Side-chain substitutions in a minibinder against a TlpA family protein disulfide reductase

The surface covered by the binder on its target, a TlpA family protein disulfide reductase from Pseudomonadota, consisted largely of loops, with parts of the neighbouring helices and strands. It included two tryptophans, a cysteine followed by a pair of prolines, and several charged side chains.

Target sequence: MTRLPEPVPAPDFTLEDMDGETHSLSDLRGQVVMVNFWATWCPPCREEMPSMEEIYQALGGKGFQVLAVNQWETPDQVFPYMGQLDVYPSFPVLFDRDSSVADAYGVKGLPTTVLVDKQGRVVYRAVGGRNFNHPEVRALIERLIEE

Starting sequence of the 94-residue minibinder: SVERDLEELEDLLDSIDPDDVSAKEMKKLYDAFKKFLEKQGMENLLKLMFYGYDPDDPDLEYIDEFGEVVSKKIMWDYARSFVDANLDWIRRNQ

A model of the two together, with the target as the first chain:
């Protein structure tokens, strides 16, 4: 993941998950948040999902959260897709139905993933698929949790 | 119908070798998806699916902010995956 030259305020959002429950980024101050922008038609998005679940299992609830922000699609379209994954994600899947959140984050391609620090600032960005359970990524997240 | 429109996109994708996409083929694919996505009110997806493509300069190679070339094969793969996923969903829910 690439460190930004300067941390920038993360645009806030409030989106619904698979069950219609709302999640707001601003409610997660004090935690490091991985915000992932994805869609079912994005093959590299599928390939990286298992590693996001692995890091979420390791660090979730210990000052770390994952929000998987789907582009355009509905829960009814995403639900069958999630059932075909080897590991069903346990982190929130949120629905950016008009891609306005992706636009606010300057997302130009999928997947795009950012790390938001405990003060709500974007500090790291990755474009393209990643192994998010790589020791270097984990150490980076753990450092942000302690800051 | 949405299913028939997707089947036309599927036929177009089938006619293109993803390992050797010509500039003419890429423009045809872009224009067909643009028409489909606009009809569905989903034109925002066009820029995400065809990131770096300029239909007015089809020979232009776009290099992203990390130095990676955005290839015509990648765009074909995303377009194919879109059609496959949506046809599968529609057919399972009929």

All structures and outcomes came from computational modelling and interface scoring, not from experiment. Each design carried one substitution and was compared with the template, meaning the best design up to that point.

1. Lysine 72, in helix 4 of the binder and without steady contact with the target, was changed to aspartate. The substitution was predicted to be tolerated, without benefit, and the template was kept. Asp72 also lacked steady contacts, and binder Tyr78 lost its contact with target Cys42. The charge reversal probably mattered little because it lay outside the interface.

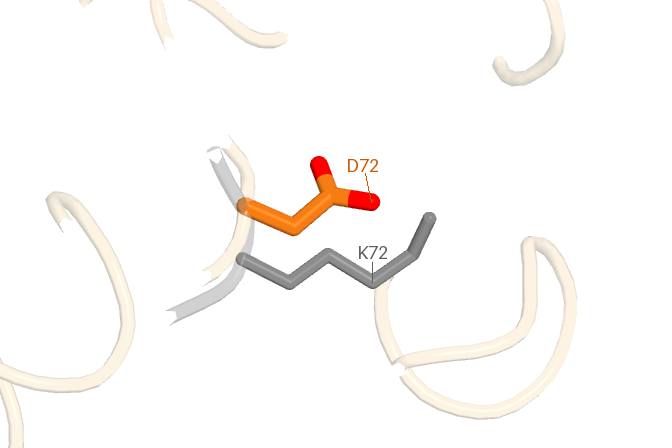
Binder lysine 72 (gray) to aspartate (orange), with no target residue, otherwise shown in blue, near enough to be drawn. The close-ups each come from a single predicted structure, whose polar contacts are dashed; the description keeps to bonds found in a majority of the models.

2. Glutamate 65, a binder loop residue that formed a salt bridge with target Arg125, was shortened to aspartate. The design was about equal by the score and was not adopted. Asp65 lost the bridge and only grazed target Val127, while binder Phe66 gained contact with target Arg130. The salt bridge therefore appeared dispensable.

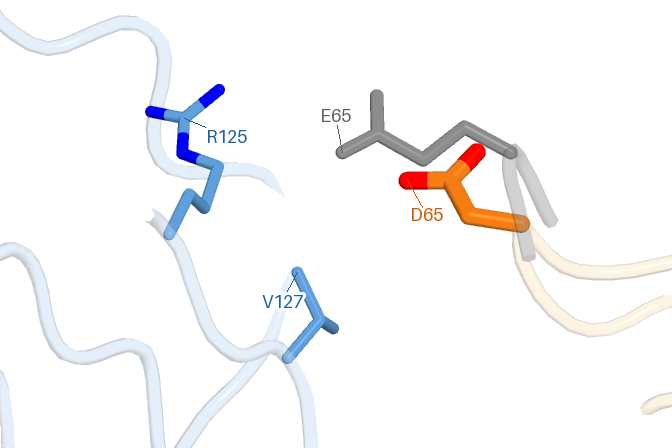
Binder glutamate 65 to aspartate, beside target Arg125 and Val127.

3. Asparagine 44, in binder helix 3, was changed to proline; it had been hydrogen-bonded to the backbone of target Asp98. This design was predicted to bind more tightly and became the template. Pro44 rested against target Trp72. Elsewhere, binder Tyr78 gained packing with target Leu110, and binder Asn86 lost its hydrogen bond to target Gln77. Proline rings pair well with aromatic faces, and this nonpolar contact plausibly outweighed the lost hydrogen bonds.

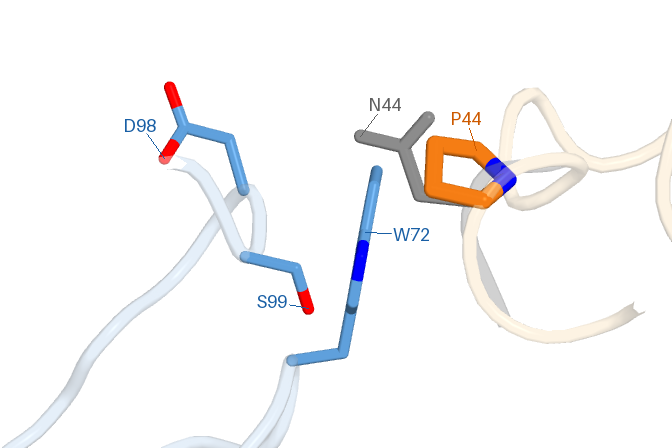
Binder asparagine 44 to proline, with target Trp72, Asp98 and Ser99.

4. Aspartate 20, in a binder loop with no lasting target contact, was changed to asparagine. Affinity was expected to stay about the same, so the template stood. Asn20 likewise found no partner, which probably explains why removing the charge did little. The packing between binder Tyr78 and target Leu110 disappeared at no evident cost.

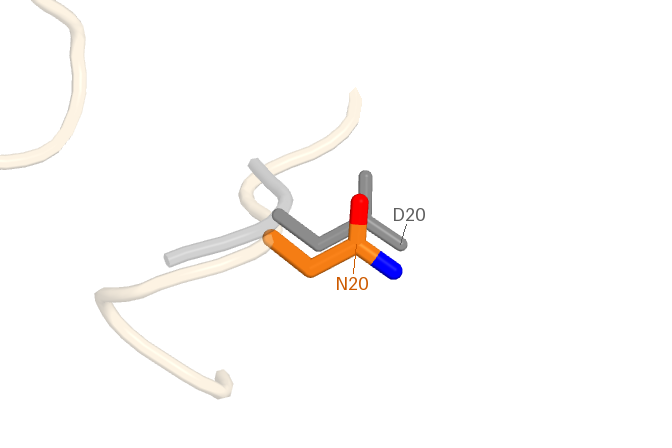
Binder aspartate 20 to asparagine, with no target residue close enough to be shown.

5. Methionine 49, which lay against target Trp41 from binder helix 3, was changed to glutamine. The substitution was predicted to be severely damaging and was dropped. The binder could no longer be placed reliably on the target, so no new contacts could be assigned. Because glutamine is similar in length to methionine, the likely cause was a polar amide where the tryptophan ring favored a nonpolar neighbour.

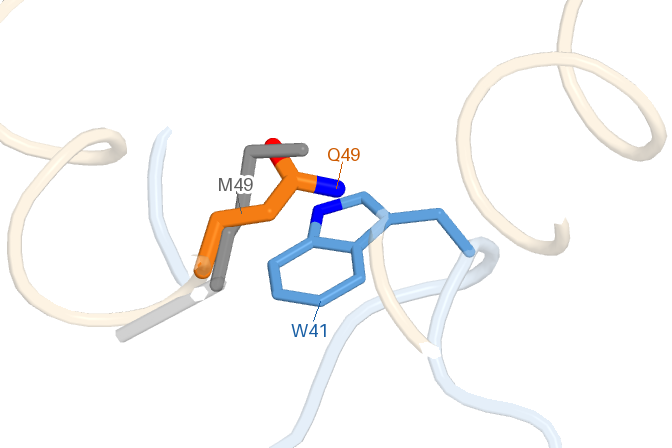
Binder methionine 49 to glutamine, next to target Trp41.

6. Tyrosine 78, in binder helix 4, was changed to arginine. The tyrosine had contacted target Trp41, Cys42, Pro43, Pro44 and Leu110 and formed a hydrogen bond to the Leu110 backbone. By the score, the design was far inferior to the template, which was retained. No dependable model of the complex emerged. A long, charged side chain was presumably ill suited to this mostly nonpolar site.

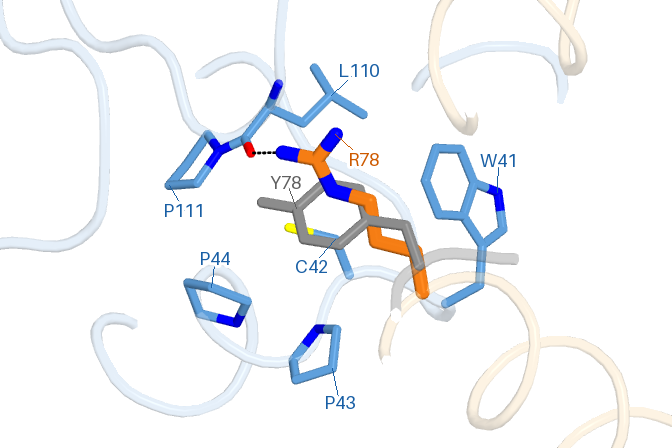
Binder tyrosine 78 to arginine, among target Trp41, Cys42, Pro43, Pro44, Leu110 and Pro111.

7. The binder's tyrosine 78 was next changed to tryptophan, replacing the same ring between target Trp41 and Leu110. This design was predicted to bind much more weakly and was set aside. Its position on the target was uncertain. Aromatic character alone was evidently insufficient, and the larger ring system may not have fitted the available space.

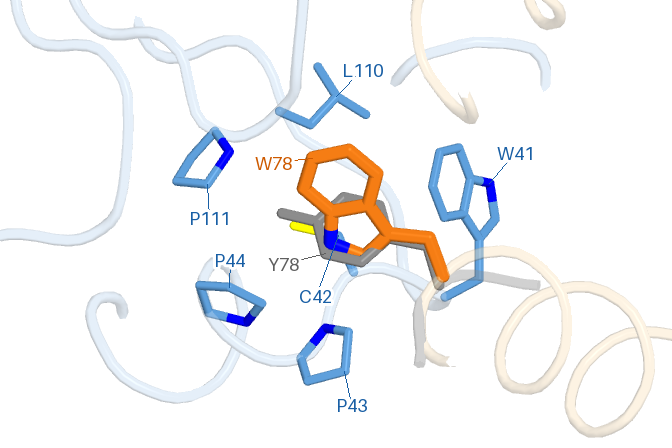
Binder tyrosine 78 to tryptophan, with target Trp41 through Pro44, Leu110 and Pro111.

8. Changing binder tyrosine 78 to isoleucine put a branched aliphatic group in place of the ring that contacted target Trp41 through Pro44 and Leu110. The substitution was predicted to be tolerated, leaving the template unchanged. Ile78 touched only target Trp41. Binder Tyr51 now hydrogen-bonded to the backbone of target Leu110, although it and binder Leu48 lost contact with target Lys108. A compact nonpolar residue apparently sufficed, perhaps because Tyr51 took over the backbone bond.

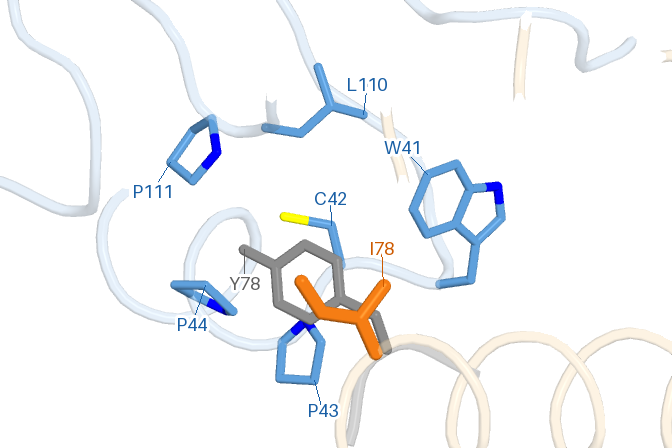
Binder tyrosine 78 to isoleucine, near target Trp41 through Pro44, Leu110 and Pro111.

9. Leucine 45, a residue of binder helix 3 in contact with target Trp72, was changed to proline. The substitution was expected to reduce affinity and was not kept. Pro45 still met Trp72, so the contacts alone did not explain the result. Proline has a shorter reach than leucine and lacks a backbone amide hydrogen, and it may have disturbed the helix more here than at position 44.

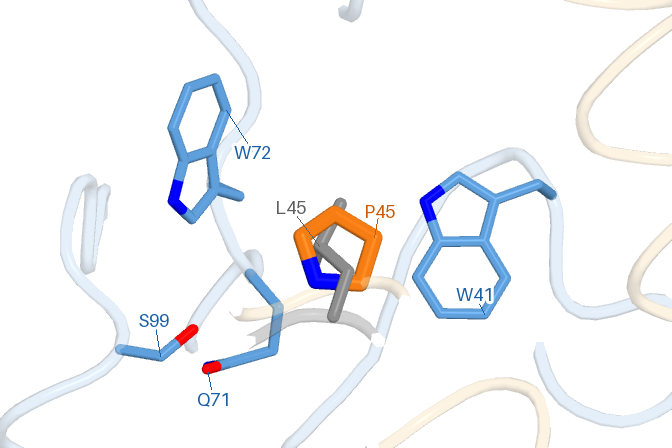
Binder leucine 45 to proline, with target Trp41, Gln71, Trp72 and Ser99.

10. Binder tyrosine 78, the partner of target Trp41 through Pro44 and Leu110, was changed to histidine. The score placed this design about level with the template, which remained in use. His78 contacted target Trp41 and Cys42 and preserved the hydrogen bond to the Leu110 backbone. Binder Tyr51 and the backbone of binder Leu48 also bonded to that backbone, while both lost contact with target Lys108. A modest ring able to form hydrogen bonds seemed to reproduce much of the tyrosine's role.

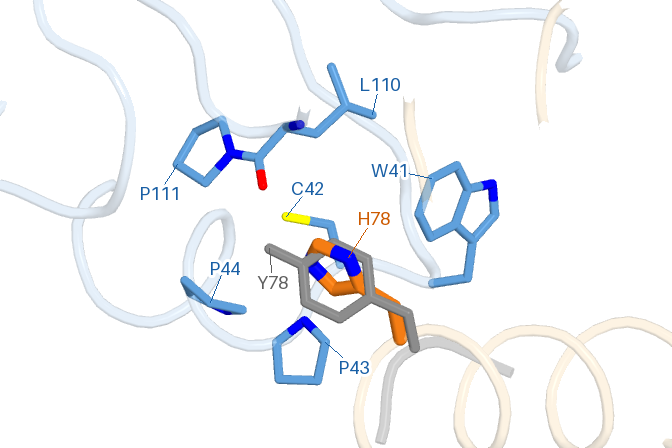
Binder tyrosine 78 to histidine, beside target Trp41 through Pro44, Leu110 and Pro111.

11. Serine 81, which sat against target Trp41 and Pro43 from binder helix 4, was changed to arginine. Weaker binding was predicted, and the design was discarded. The modelling gave no reliable arrangement of the two proteins. A position so close to these target rings probably offered too little room for a long, charged side chain.

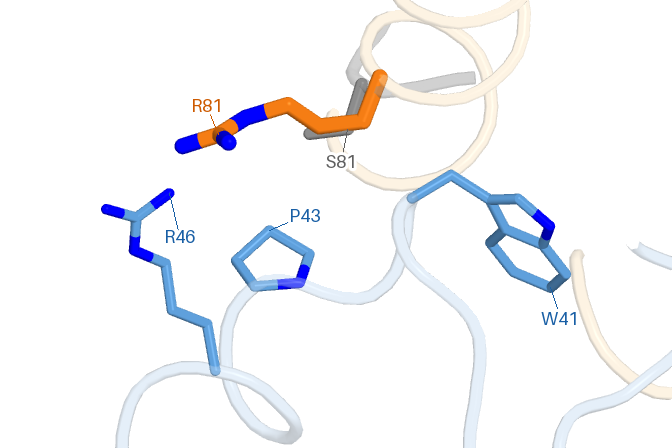
Binder serine 81 to arginine, with target Trp41, Pro43 and Arg46.

12. Arginine 92, in binder helix 4 and only brushing target Gln84, was changed to tyrosine. The effect was predicted to be neutral, and the template was kept. Tyr92 had no steady target contact, suggesting a position too peripheral to matter. New contacts of binder Glu65 with target Val127 and binder Phe66 with target Ala126 brought no apparent gain.

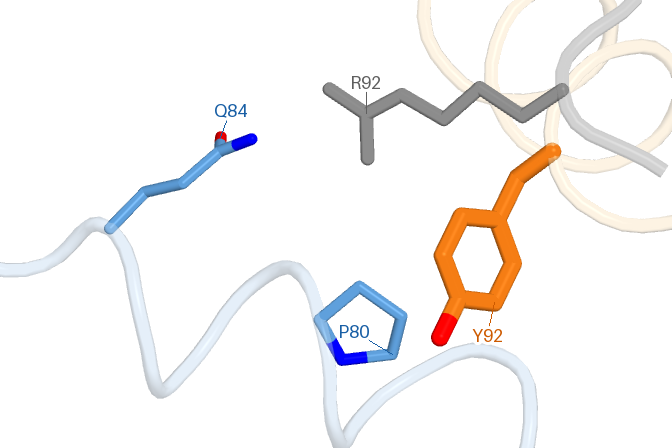
Binder arginine 92 to tyrosine, near target Pro80 and Gln84.

13. Phenylalanine 66, a binder loop residue touching target Thr2, Arg125 and Val127 in the template, was enlarged to tryptophan. Neither superior nor inferior by the score, the design was not carried forward. Trp66 lay against target Gly128 and Arg130 instead. Binder Glu65 gained hydrogen bonds to target Thr2 and the Val127 backbone, and binder Tyr78 lost its packing with target Leu110. The loop seemed to exchange one set of contacts for another of similar worth.

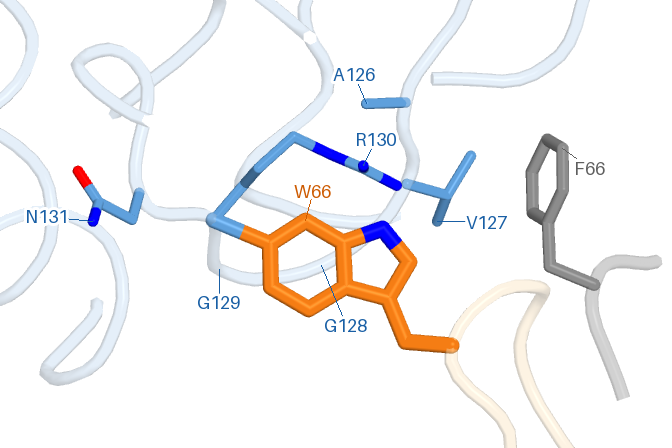
Binder phenylalanine 66 to tryptophan, with the old binder laid onto the new pose beside target Ala126 through Asn131.

14. Glutamate 68, in binder strand 2 and lacking any steady target contact, was changed to tyrosine. The substitution was predicted to be advantageous and joined Pro44 in the template. Tyr68 reached target Gly109 and Val127. Glycine leaves the backbone accessible to a flat ring and valine offers a nonpolar surface, so the gain probably came from extending the interface over this patch.

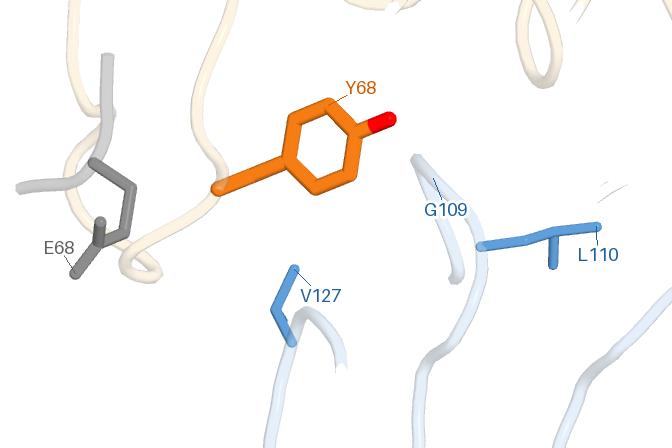
Binder glutamate 68 to tyrosine, with the old binder superimposed on the new pose near target Gly109, Leu110 and Val127.

15. Leucine 48, in binder helix 3 and touching target Gln71 in the new template, was changed to arginine. A large reduction in affinity was expected, and leucine was retained. Arg48 nevertheless formed a salt bridge with target Asp103, hydrogen-bonded to the backbone of target Val107 and contacted target Leu110. These interactions may not have repaid the cost of drawing a charged group out of water into a site suited to leucine.

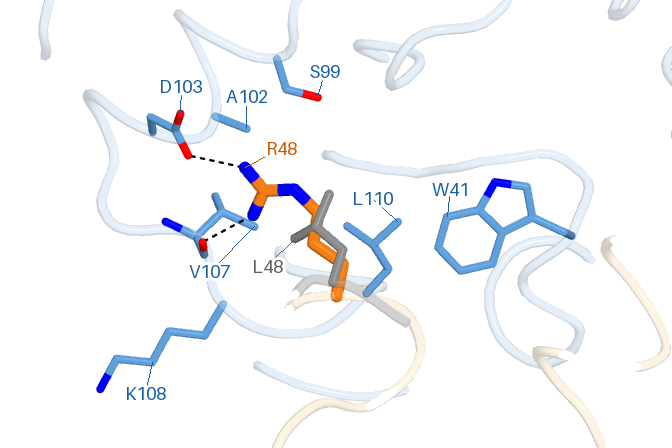
Binder leucine 48 to arginine, with target residues including Asp103, Val107, Lys108 and Leu110.

16. The binder's leucine 48, the neighbour of target Gln71, was then changed to threonine. This design was inferior by the score and was not adopted. Thr48 contacted target Lys108 and Leu110 instead. Being shorter and more polar, it probably filled the site less well; together with the arginine result, this suggested a preference for a nonpolar side chain of about leucine's size.

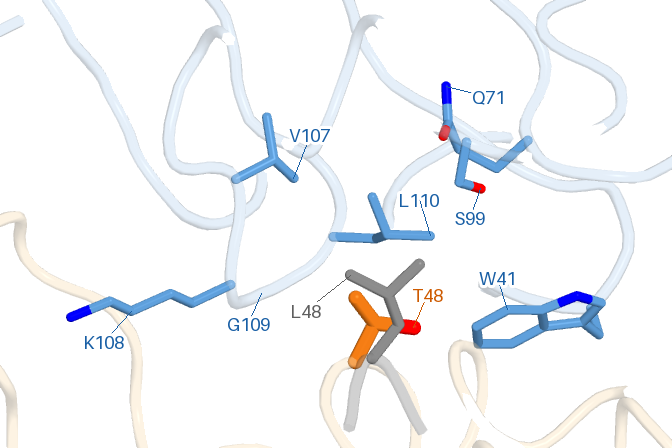
Binder leucine 48 to threonine, with target residues including Trp41, Gln71, Lys108 and Leu110.

17. Binder tyrosine 78 was changed to asparagine. In this template, the tyrosine covered target Trp41 through Pro44 and bonded to the backbone of target Leu110. The design was predicted to bind far more weakly, so the template stood. Asn78 touched only target Trp41, and binder Tyr68 shifted from target Gly109 to Gly128. Isoleucine had been tolerated with the same sole partner, albeit in an earlier template, which pointed to asparagine's polarity and scant nonpolar surface as the likely problem.

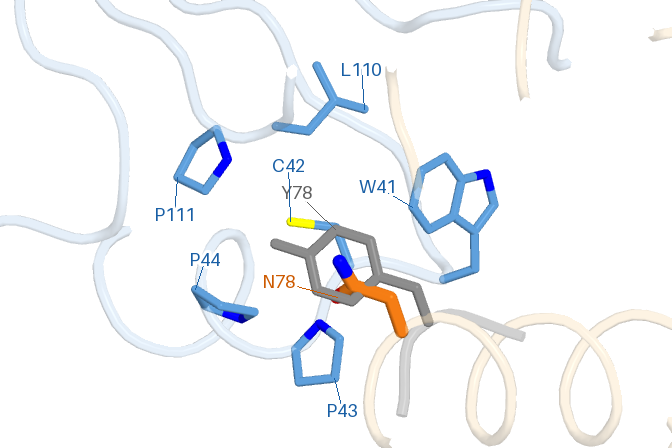
Binder tyrosine 78 to asparagine, among target Trp41 through Pro44, Leu110 and Pro111.

18. Alanine 85, in binder helix 4 and in marginal contact with target Thr40, was changed to valine. The substitution was expected to enhance affinity and was taken into the template. Val85 made fuller contact with Thr40, and its additional methyl groups probably filled a small gap at the interface.

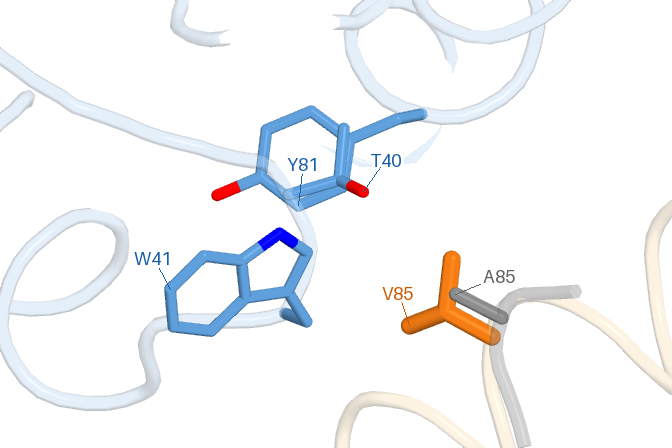
Binder alanine 85 to valine, with target Thr40, Trp41 and Tyr81.

The best design overall was design 18, which combined asparagine 44 to proline, glutamate 68 to tyrosine and alanine 85 to valine. It was far superior to the starting design by the score, and its interface was predicted with confidence.

Final sequence: SVERDLEELEDLLDSIDPDDVSAKEMKKLYDAFKKFLEKQGMEPLLKLMFYGYDPDDPDLEYIDEFGYVVSKKIMWDYARSFVDVNLDWIRRNQ

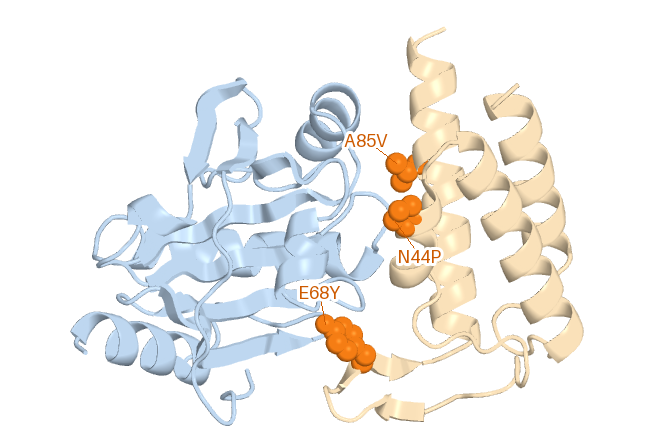
The whole final complex, with the target in pale blue, the binder in pale orange and the side chains that differ from the start as orange spheres.

The predictions favored a binder that covered both target tryptophans with largely nonpolar side chains. In the final model, binder Met42, Pro44 and Leu45 met target Trp72, while binder Met49, Tyr78, Ser81 and Phe82 gathered around target Trp41. Binder position 78 accepted tyrosine, histidine or isoleucine, suggesting a need for a medium-sized ring or hydrophobic group. Among the residues tried, leucine was preferred at 45 and 48, methionine at 49, the small serine at 81, and valine at 85 against target Thr40.

Tyrosine was also favored at binder position 68, where it finally lay against target Lys108, Gly109 and Val127 and hydrogen-bonded to target Thr112 and the Lys108 backbone. Binder Lys47 paired with target Asp103, and binder Trp89 engaged target Asp76 and Gln77, although neither was varied. The substitutions at binder positions 20, 65, 66, 72 and 92 made little difference. The choices to avoid in the binder, according to the predictions, were arginine at 48, 78 or 81, polar replacements such as Thr48, Gln49 and Asn78, the bulk of tryptophan at 78, and proline at 45.